# Tuning an antibody Fv against acylphosphatase

The target is a bacterial acylphosphatase: MRCFVAGKVQGVWYRASAKKEAVRLGISGWARNLKDGRVEIFACGDVDKLDLFYAWIKKGPHLARVQEHSREDLPWQDYQGFDSF

The starting Fv, with heavy (HC) and light (LC) chains each numbered sequentially, is: VH: QVQLVESGGGVVRPGRSLRLSCAASGFTKFFGEINWVRQAPGKGLEWVAYIFIVLKEKYYRDSVKGRFTISRDDSKNTLYLQMNSLRTEDTAVYYCARMNEFDSDTFEYEDDADVWGLGTTVTVSS VL: DIVMTQSPLSLSVTPGEPASISCRSSQSLQNRYGNNYLDWYLQKPGHSPQLLIYLASNRFSGVPDRFSGSGSGTEYTLKISRVEAEDVGVYYCMQNFTYTSTFGQGTKLEIK

Predicted structure:
Amino acid sequence: MRCFVAGKVQGVWYRASAKKEAVRLGISGWARNLKDGRVEIFACGDVDKLDLFYAWIKKGPHLARVQEHSREDLPWQDYQGFDSF
Amino acid sequence: QVQLVESGGGVVRPGRSLRLSCAASGFTKFFGEINWVRQAPGKGLEWVAYIFIVLKEKYYRDSVKGRFTISRDDSKNTLYLQMNSLRTEDTAVYYCARMNEFDSDTFEYEDDADVWGLGTTVTVSS
Amino acid sequence: DIVMTQSPLSLSVTPGEPASISCRSSQSLQNRYGNNYLDWYLQKPGHSPQLLIYLASNRFSGVPDRFSGSGSGTEYTLKISRVEAEDVGVYYCMQNFTYTSTFGQGTKLEIK
């Protein structure tokens, strides 16, 4: 699963909170800030856990305001841990 | 706890090549975004190149584009800056740095938000 | 490339007095969501640069609260409310709006 979120999503602890939520759900992957103001998230895990994680991704942490979001499902890939870039 | 160490600097004549290394230690995992920044003697900082390691996205300063190339050795957790066709204006201390720090005063999950090496010196003179 | 212009290029300050450094960009560093992609670095004599301020106004971890950043668009300011001897060095603004980042010329801060 590859996701993009836009809005008030940078400088609001989004990446750190995404890592915390991913660890809680047993999801691996990464999140990074893009120069256009979006956050890019890559996530690997069980489909039902990915659906729960995407529900969180659409909301974000308390200080975030997610205005736009997208999800692209990808072929399964191995990744270890969850990194904030 | 986490460190970047540059090496491979030296004295060379114009037109020659050097390969700089950026070795990472204390990291549990592959790096995200790494920059090369240089500083000529008595001058200011100058950004040189960028890589997002996971996607191998690379950007170069115009004055080095086509001459400098970033590459990676995954087995050694090392980045390389291949510098070809060196010019006297490339003389500088070269730093590799992780410069990703878009969150608050404290990173809950940071391994290394702002990490710079000590630099390696490149001198290009005839 | 986005040109970053610092003023002054040199600053001599009595300990305990305030200092102010300006940075101007050739184009806006503000994205459509209101974030300003301007960072401040300090390079102390004989050391590698260190981050002070990110996204124009956020202090990096461990940076004293006497450092503050402000500004938006094309004009940014770093302020030190009370300069201490350890603040000596060269201050750089850097645009982080594009992946081809650029630094200002630097402002050398010295103690009188």

Nothing here comes from a binding experiment; every structure and every outcome is a prediction.

## Design 1: HC D103N and LC N96Y

With HC D103N and LC N96Y, computed binding goes down. One change removes a negative charge from CDR-H3, and the other adds an aromatic ring to CDR-L3. Neither this variant nor the starting Fv can be placed reliably on the target, so contacts offer no explanation. The starting Fv remains the parent sequence, the one on which the next design builds.

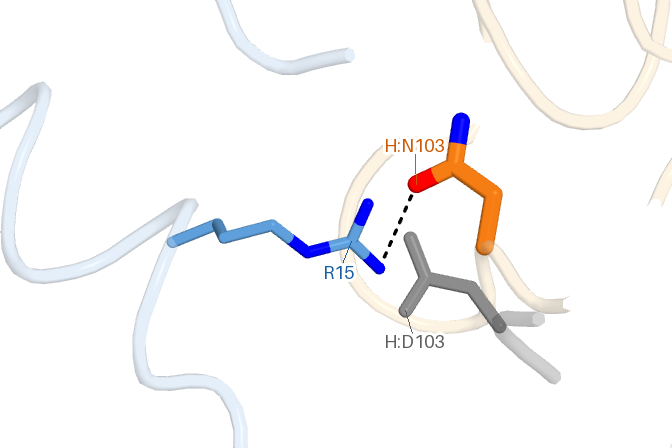
HC D103N near target R15, with the old binder overlaid on the new pose, the old side chain in gray, the new one in orange and the target in blue. Here and below, any dashes link polar atoms that lie close in one sampled model; only those that persist from model to model count as bonds in the text.

## Design 2: HC K29L/R98F

HC K29L/R98F is predicted to be deleterious and is dropped. Both changes trade a positive charge for a hydrophobic side chain, in CDR-H1 and at the base of CDR-H3. The binding mode is still uncertain, which leaves the cause open.

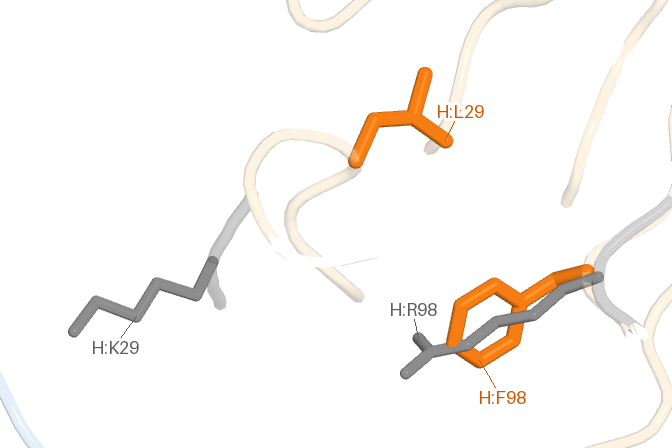
HC K29L/R98F, with the old binder overlaid on the new pose and no target residue near enough to draw.

## Design 3: HC R98A and LC R32Y/Y99R

Combining HC R98A with LC R32Y/Y99R gives a design that comes out behind in the prediction. Arginines leave CDR-H3 and CDR-L1 while another appears in CDR-L3, but there is no dependable complex in which to interpret them. The parent sequence stays.

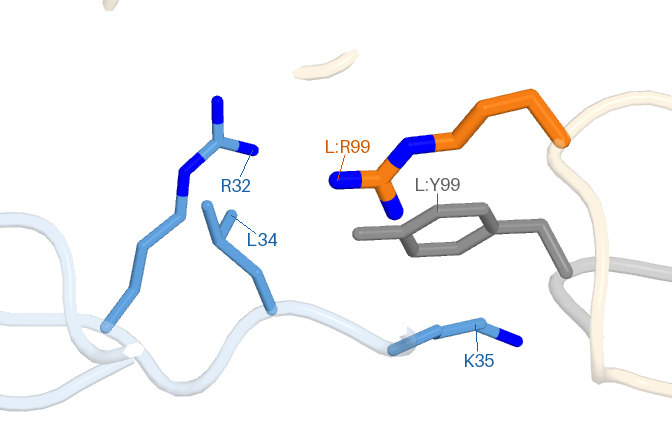
LC Y99R with target R32, L34 and K35.

## Design 4: HC G32R/F52L and LC L55Y

An Fv carrying HC G32R/F52L and LC L55Y is less likely to bind, by the model. CDR-H1 gives up a flexible glycine, CDR-H2 loses an aromatic ring and CDR-L2 gains one. The placement is again too doubtful to show which change matters, and none is kept.

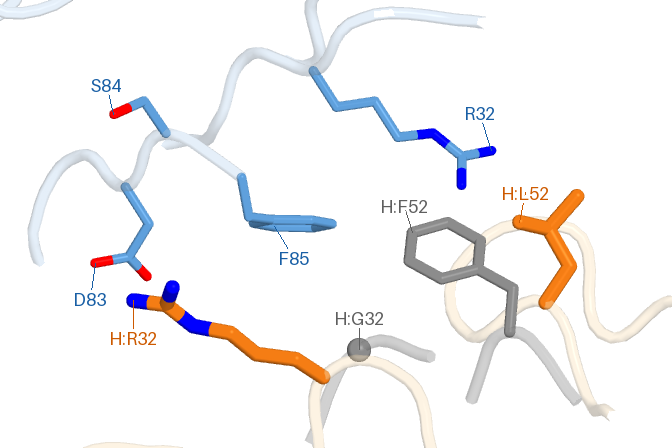
HC G32R/F52L with target R32, D83, S84 and F85, the old binder overlaid on the new pose.

## Design 5: HC V54P/E101N and LC R32I

With HC V54P/E101N and LC R32I, computed binding goes up, and the Fv now settles into a credible pose. HC P54, in CDR-H2, rests against target W30 and F85. HC N101, in CDR-H3, just grazes target R15, while LC I32, in CDR-L1, makes no consistent contact.

Proline's ring often sits well against aromatic side chains, and it also restricts the loop backbone, so it is a plausible contributor. However, the changes arrive together and there is no reliable earlier interface to compare, so none can take the credit alone. All three enter the parent sequence.

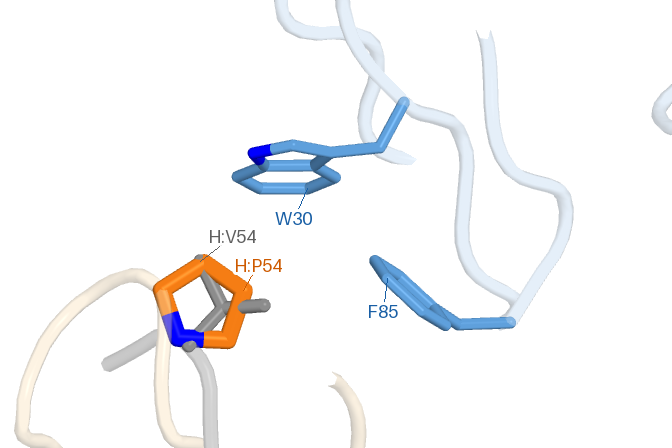
HC V54P with target W30 and F85.

## Design 6: HC F31K/D105S and LC Y33Q

The combination of HC F31K/D105S and LC Y33Q is predicted to be beneficial. In CDR-H1, the old HC F31 lies against target F85. Lysine keeps that contact and also reaches target D83, forming a salt bridge. A hydrocarbon stem with a charged tip is a natural match for a ring next to an acid.

In CDR-H3, HC S105 retains the aspartate's contact with target G11, adds packing against W13 and hydrogen bonds to the W13 backbone. LC Q33 preserves the tyrosine's hydrogen bond to the target G7 backbone and its contact with G37, though the packing against G7 is gone. Elsewhere, HC K29 loses its hydrogen bond to the target Q80 backbone. The new heavy-chain interactions may outweigh these losses, and this design becomes the parent sequence.

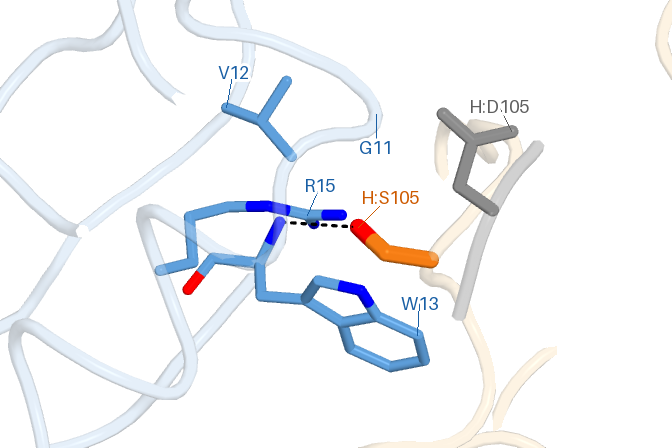
HC D105S with target G11, V12, W13 and R15.

## Design 7: LC Q30L/Y37Q

LC Q30L/Y37Q, both in CDR-L1, comes out ahead in the prediction. LC position 30 has no persistent contact before or after, and replacing LC Y37 removes its packing against target K35. HC Y109 also loses touch with target S84.

Since contacts only disappear, they do not explain the gain; an effect on loop shape is one possibility. Both changes are carried forward.

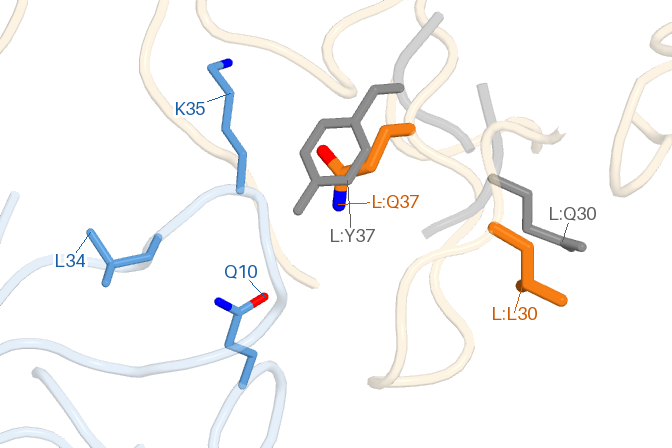
LC Q30L/Y37Q with target Q10, L34 and K35.

## Design 8: HC F52E/F107L

HC F52E/F107L sends computed binding sharply down. In the parent sequence, HC F52 of CDR-H2 nestles against target W30, R32 and F85, and HC F107 of CDR-H3 leans on target W13. The variant has no trustworthy pose.

Glutamate could in principle pair with target R32, but it would put a charge against aromatic rings, probably a poor trade. The smaller leucine may contribute too. Neither change is kept.

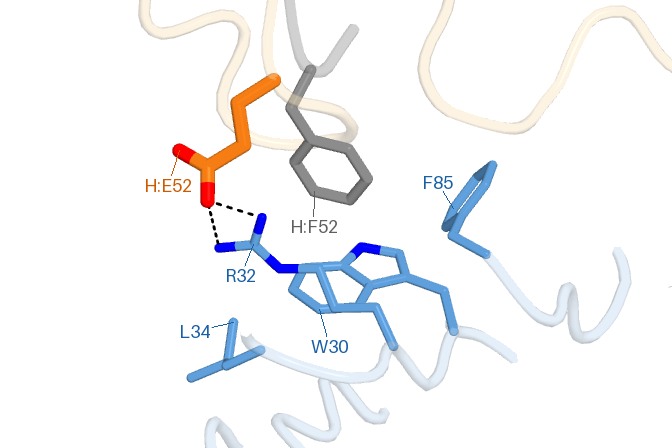
HC F52E with target W30, R32, L34 and F85.

## Design 9: HC K31Y and LC N31E

HC K31Y with LC N31E is predicted to be deleterious. The tyrosine contacts target Y79 and F85 but gives up the salt bridge to D83. In CDR-L1, LC N31 hydrogen bonds to the target K35 backbone, whereas glutamate, whose charged side chain has no hydrogen to donate, only brushes target Q10, K35 and G37.

HC K29 regains its bond to the target Q80 backbone, apparently without making up the difference. Either lost polar interaction could be responsible, and the parent sequence is retained.

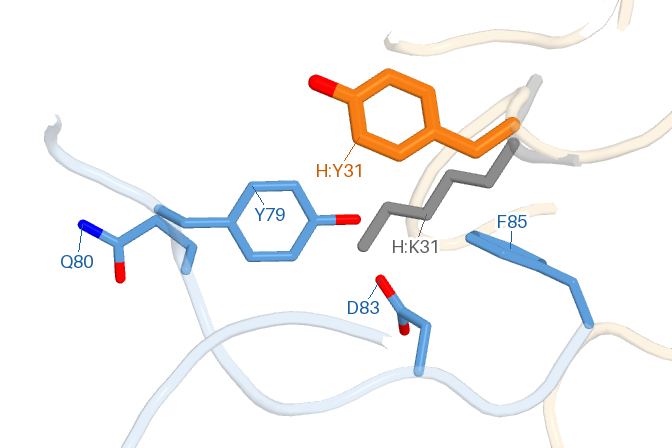
HC K31Y with target Y79, Q80, D83 and F85.

## Design 10: HC Y50T and LC F97Q/T98D

The design with HC Y50T and LC F97Q/T98D comes out far behind in the prediction and is discarded. Beforehand, HC Y50 only skims target R32, and LC F97 and T98 only skim target K35; afterward, the Fv cannot be positioned with confidence.

Such light contacts do not account for so large a drop. The two aromatic residues may instead support the shapes of CDR-H2 and CDR-L3.

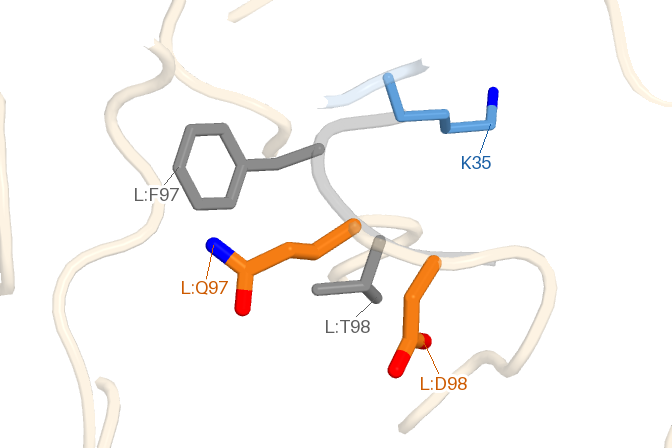
LC F97Q/T98D with target K35.

## Design 11: HC F52H/S104G and LC I32V

HC F52H/S104G plus LC I32V makes the Fv much less likely to bind, by the model, and its pose becomes uncertain. Histidine offers target W30, R32 and F85 a smaller, more polar ring than phenylalanine does. HC S104 hydrogen bonds to the target G11 backbone in the parent sequence, and glycine both removes its hydroxyl and may loosen CDR-H3.

LC I32 has only a glancing contact with target D36, so the heavy-chain changes are the likelier causes. All three are left behind.

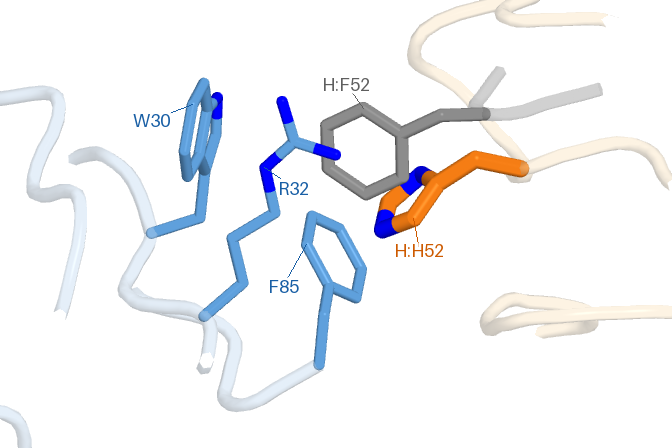
HC F52H with target W30, R32 and F85.

## Design 12: HC E57D/D103N and LC Y99E

With HC E57D/D103N and LC Y99E, computed binding goes down steeply and no convincing complex remains. In the parent sequence, HC E57 forms a salt bridge with target R32, and LC Y99 lies along target K35. HC D103 sits against target Q10 and G11, hydrogen bonds to N33 and the G11 backbone, and pairs with the charge of R15.

The heavy-chain changes look conservative, yet one shortens an acid's reach and the other neutralizes an acid. The light-chain change gives up an aromatic surface. Any of these could hurt, and none is adopted.

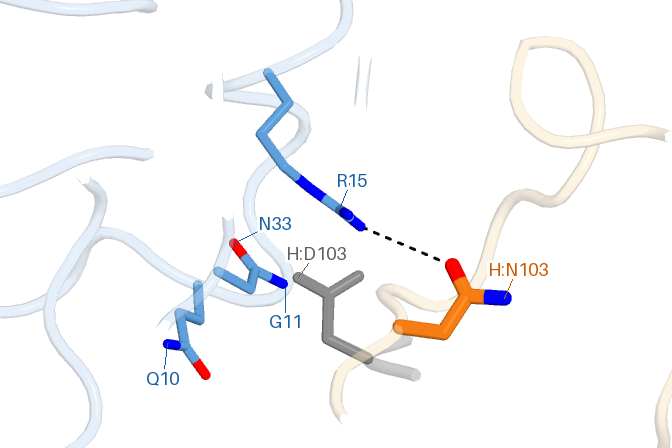
HC D103N with target Q10, G11, R15 and N33.

## Design 13: HC F52Q/S104N and LC N35T

HC F52Q/S104N with LC N35T is predicted to be strongly deleterious, leaving the binding mode unresolved. Glutamine takes away the ring that meets target W30, R32 and F85, and asparagine may not reproduce the serine's bond to the target G11 backbone. LC N35 hardly reaches target Q10, making it a less obvious suspect. The parent sequence is unchanged.

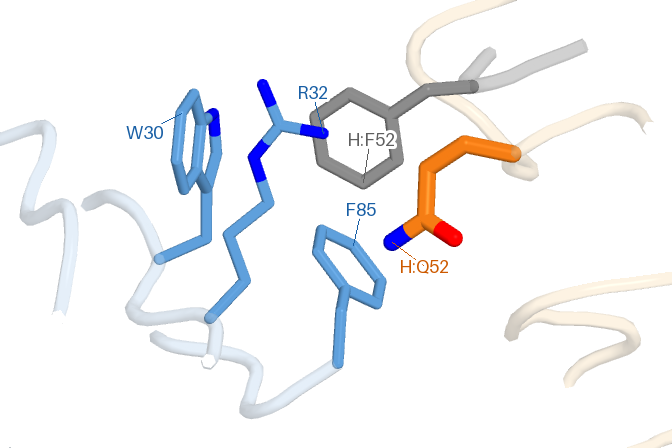
HC F52Q with target W30, R32 and F85.

## Design 14: HC K31V and LC N31W/N96D

HC K31V together with LC N31W/N96D comes out behind in the prediction. Valine still touches target F85 but loses D83. LC W31 exchanges the asparagine's bond to the target K35 backbone for a hydrogen bond to Q10 and packing against K35. LC D96 keeps its backbone hydrogen bond to target K35, while a salt bridge replaces the side-chain hydrogen bond. HC K29 and LC Y99 also gain bonds to the backbones of target Q80 and K35, respectively.

New contacts, then, do not guarantee a better prediction. As in design 9, both HC K31 and LC N31 are replaced, suggesting that at least one is valuable. These changes are set aside.

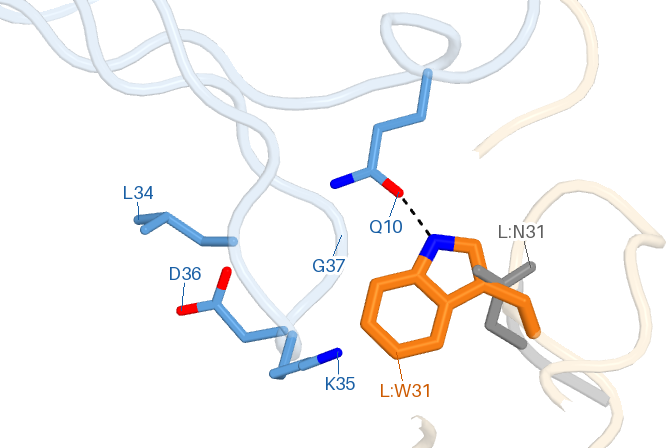
LC N31W with target Q10, L34, K35, D36 and G37, the old binder overlaid on the new pose.

## Design 15: HC F107P/Y109S

With HC F107P/Y109S, the Fv is more likely to bind, by the model. Proline keeps only a trace of the phenylalanine's contact with target W13, and HC position 109 has no stable contact either way.

The larger differences are in neighboring CDR-H3 residues. HC S105 lets go of target G11 and W13, while HC E108 now packs against target W13 and hydrogen bonds to the backbones of W13 and A16. The pair may reshape the loop so that this glutamate faces the target. Both changes join the parent sequence.

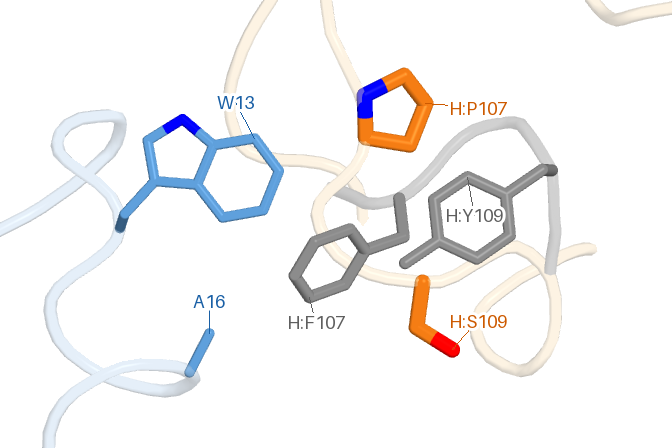
HC F107P/Y109S with target W13 and A16.

## Design 16: HC F52Q/D103Y

HC F52Q/D103Y comes out far behind in the prediction, with no reliable placement, and is not kept. It disturbs two sites at once: the ring against target W30, R32 and F85, and the acid that engages target G11, R15 and N33. Tyrosine cannot supply the salt bridge and may be too bulky, though its effect cannot be separated from the glutamine's.

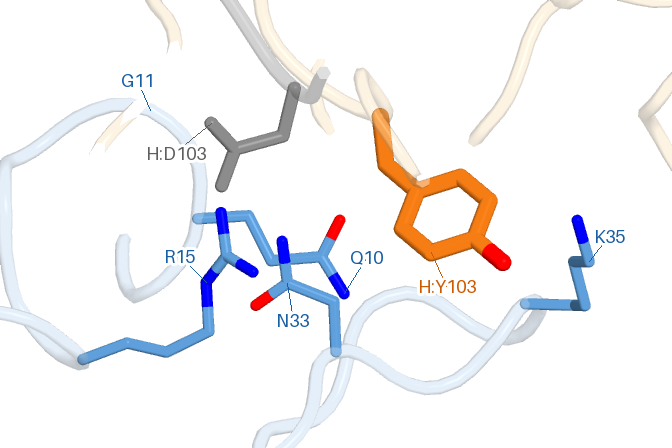
HC D103Y with target Q10, G11, R15, N33 and K35, the variant overlaid on the earlier design's pose.

## Design 17: HC F52Y/D103H

For HC F52Y/D103H, computed binding goes down by a wide margin and the pose is ill defined. Tyrosine adds only a hydroxyl to the ring facing target W30, R32 and F85, while histidine removes the negative charge opposite target R15. Losing that salt bridge could be enough, so this design does not establish whether tyrosine alone would be tolerated. The parent sequence stands.

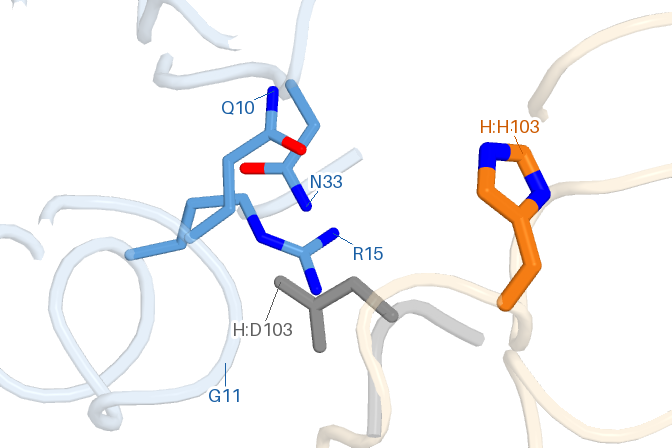
HC D103H with target Q10, G11, R15 and N33.

## The resulting Fv

Design 15 is the best overall, far ahead of the starting Fv in the prediction, although confidence in its interface is only moderate. It carries HC F31K/V54P/E101N/D105S/F107P/Y109S and LC Q30L/R32I/Y33Q/Y37Q.

Its sequence is: VH: QVQLVESGGGVVRPGRSLRLSCAASGFTKFKGEINWVRQAPGKGLEWVAYIFIPLKEKYYRDSVKGRFTISRDDSKNTLYLQMNSLRTEDTAVYYCARMNNFDSSTPESEDDADVWGLGTTVTVSS VL: DIVMTQSPLSLSVTPGEPASISCRSSQSLLNIQGNNQLDWYLQKPGHSPQLLIYLASNRFSGVPDRFSGSGSGTEYTLKISRVEAEDVGVYYCMQNFTYTSTFGQGTKLEIK

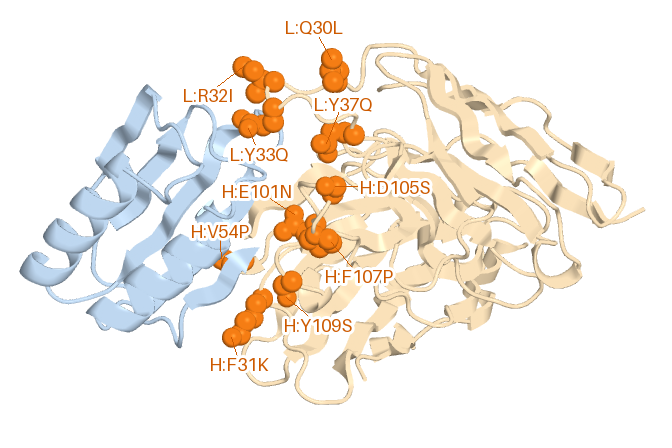
The whole final complex, with the target in pale blue, the binder in pale orange and side chains that differ from the start as orange spheres.

## What this target wants from a binder

Around target W30 and F85, the predictions favor nonpolar side chains, supplied by HC F52 and P54, with HC L55 also against W30. Complementary charges flank this patch: HC K31 for target D83 and HC E57 for target R32. HC N101 adds a hydrogen bond to the target F85 backbone.

Near target R15, they favor acids that also accept hydrogen bonds. HC D103 and E108 both pair with that arginine, the first also bonding to target N33 and the G11 backbone, the second to the target W13 and A16 backbones. The small HC S104 fits against target G11, and HC P107 and S109 may help by shaping the loop.

On the light chain, the favored design uses amides and an aromatic ring. LC Q33 bonds to the backbones of target G7, Q10 and G37, while the LC N96 backbone and LC Y99 hold target K35.

The predictions argue against polar replacements for HC F52, removing the charge of HC D103, replacing HC K31 and LC N31 together, and assuming that lightly contacting residues such as HC Y50 and LC F97 are free to change. Every design combines changes, so each of these preferences for an individual position remains an inference.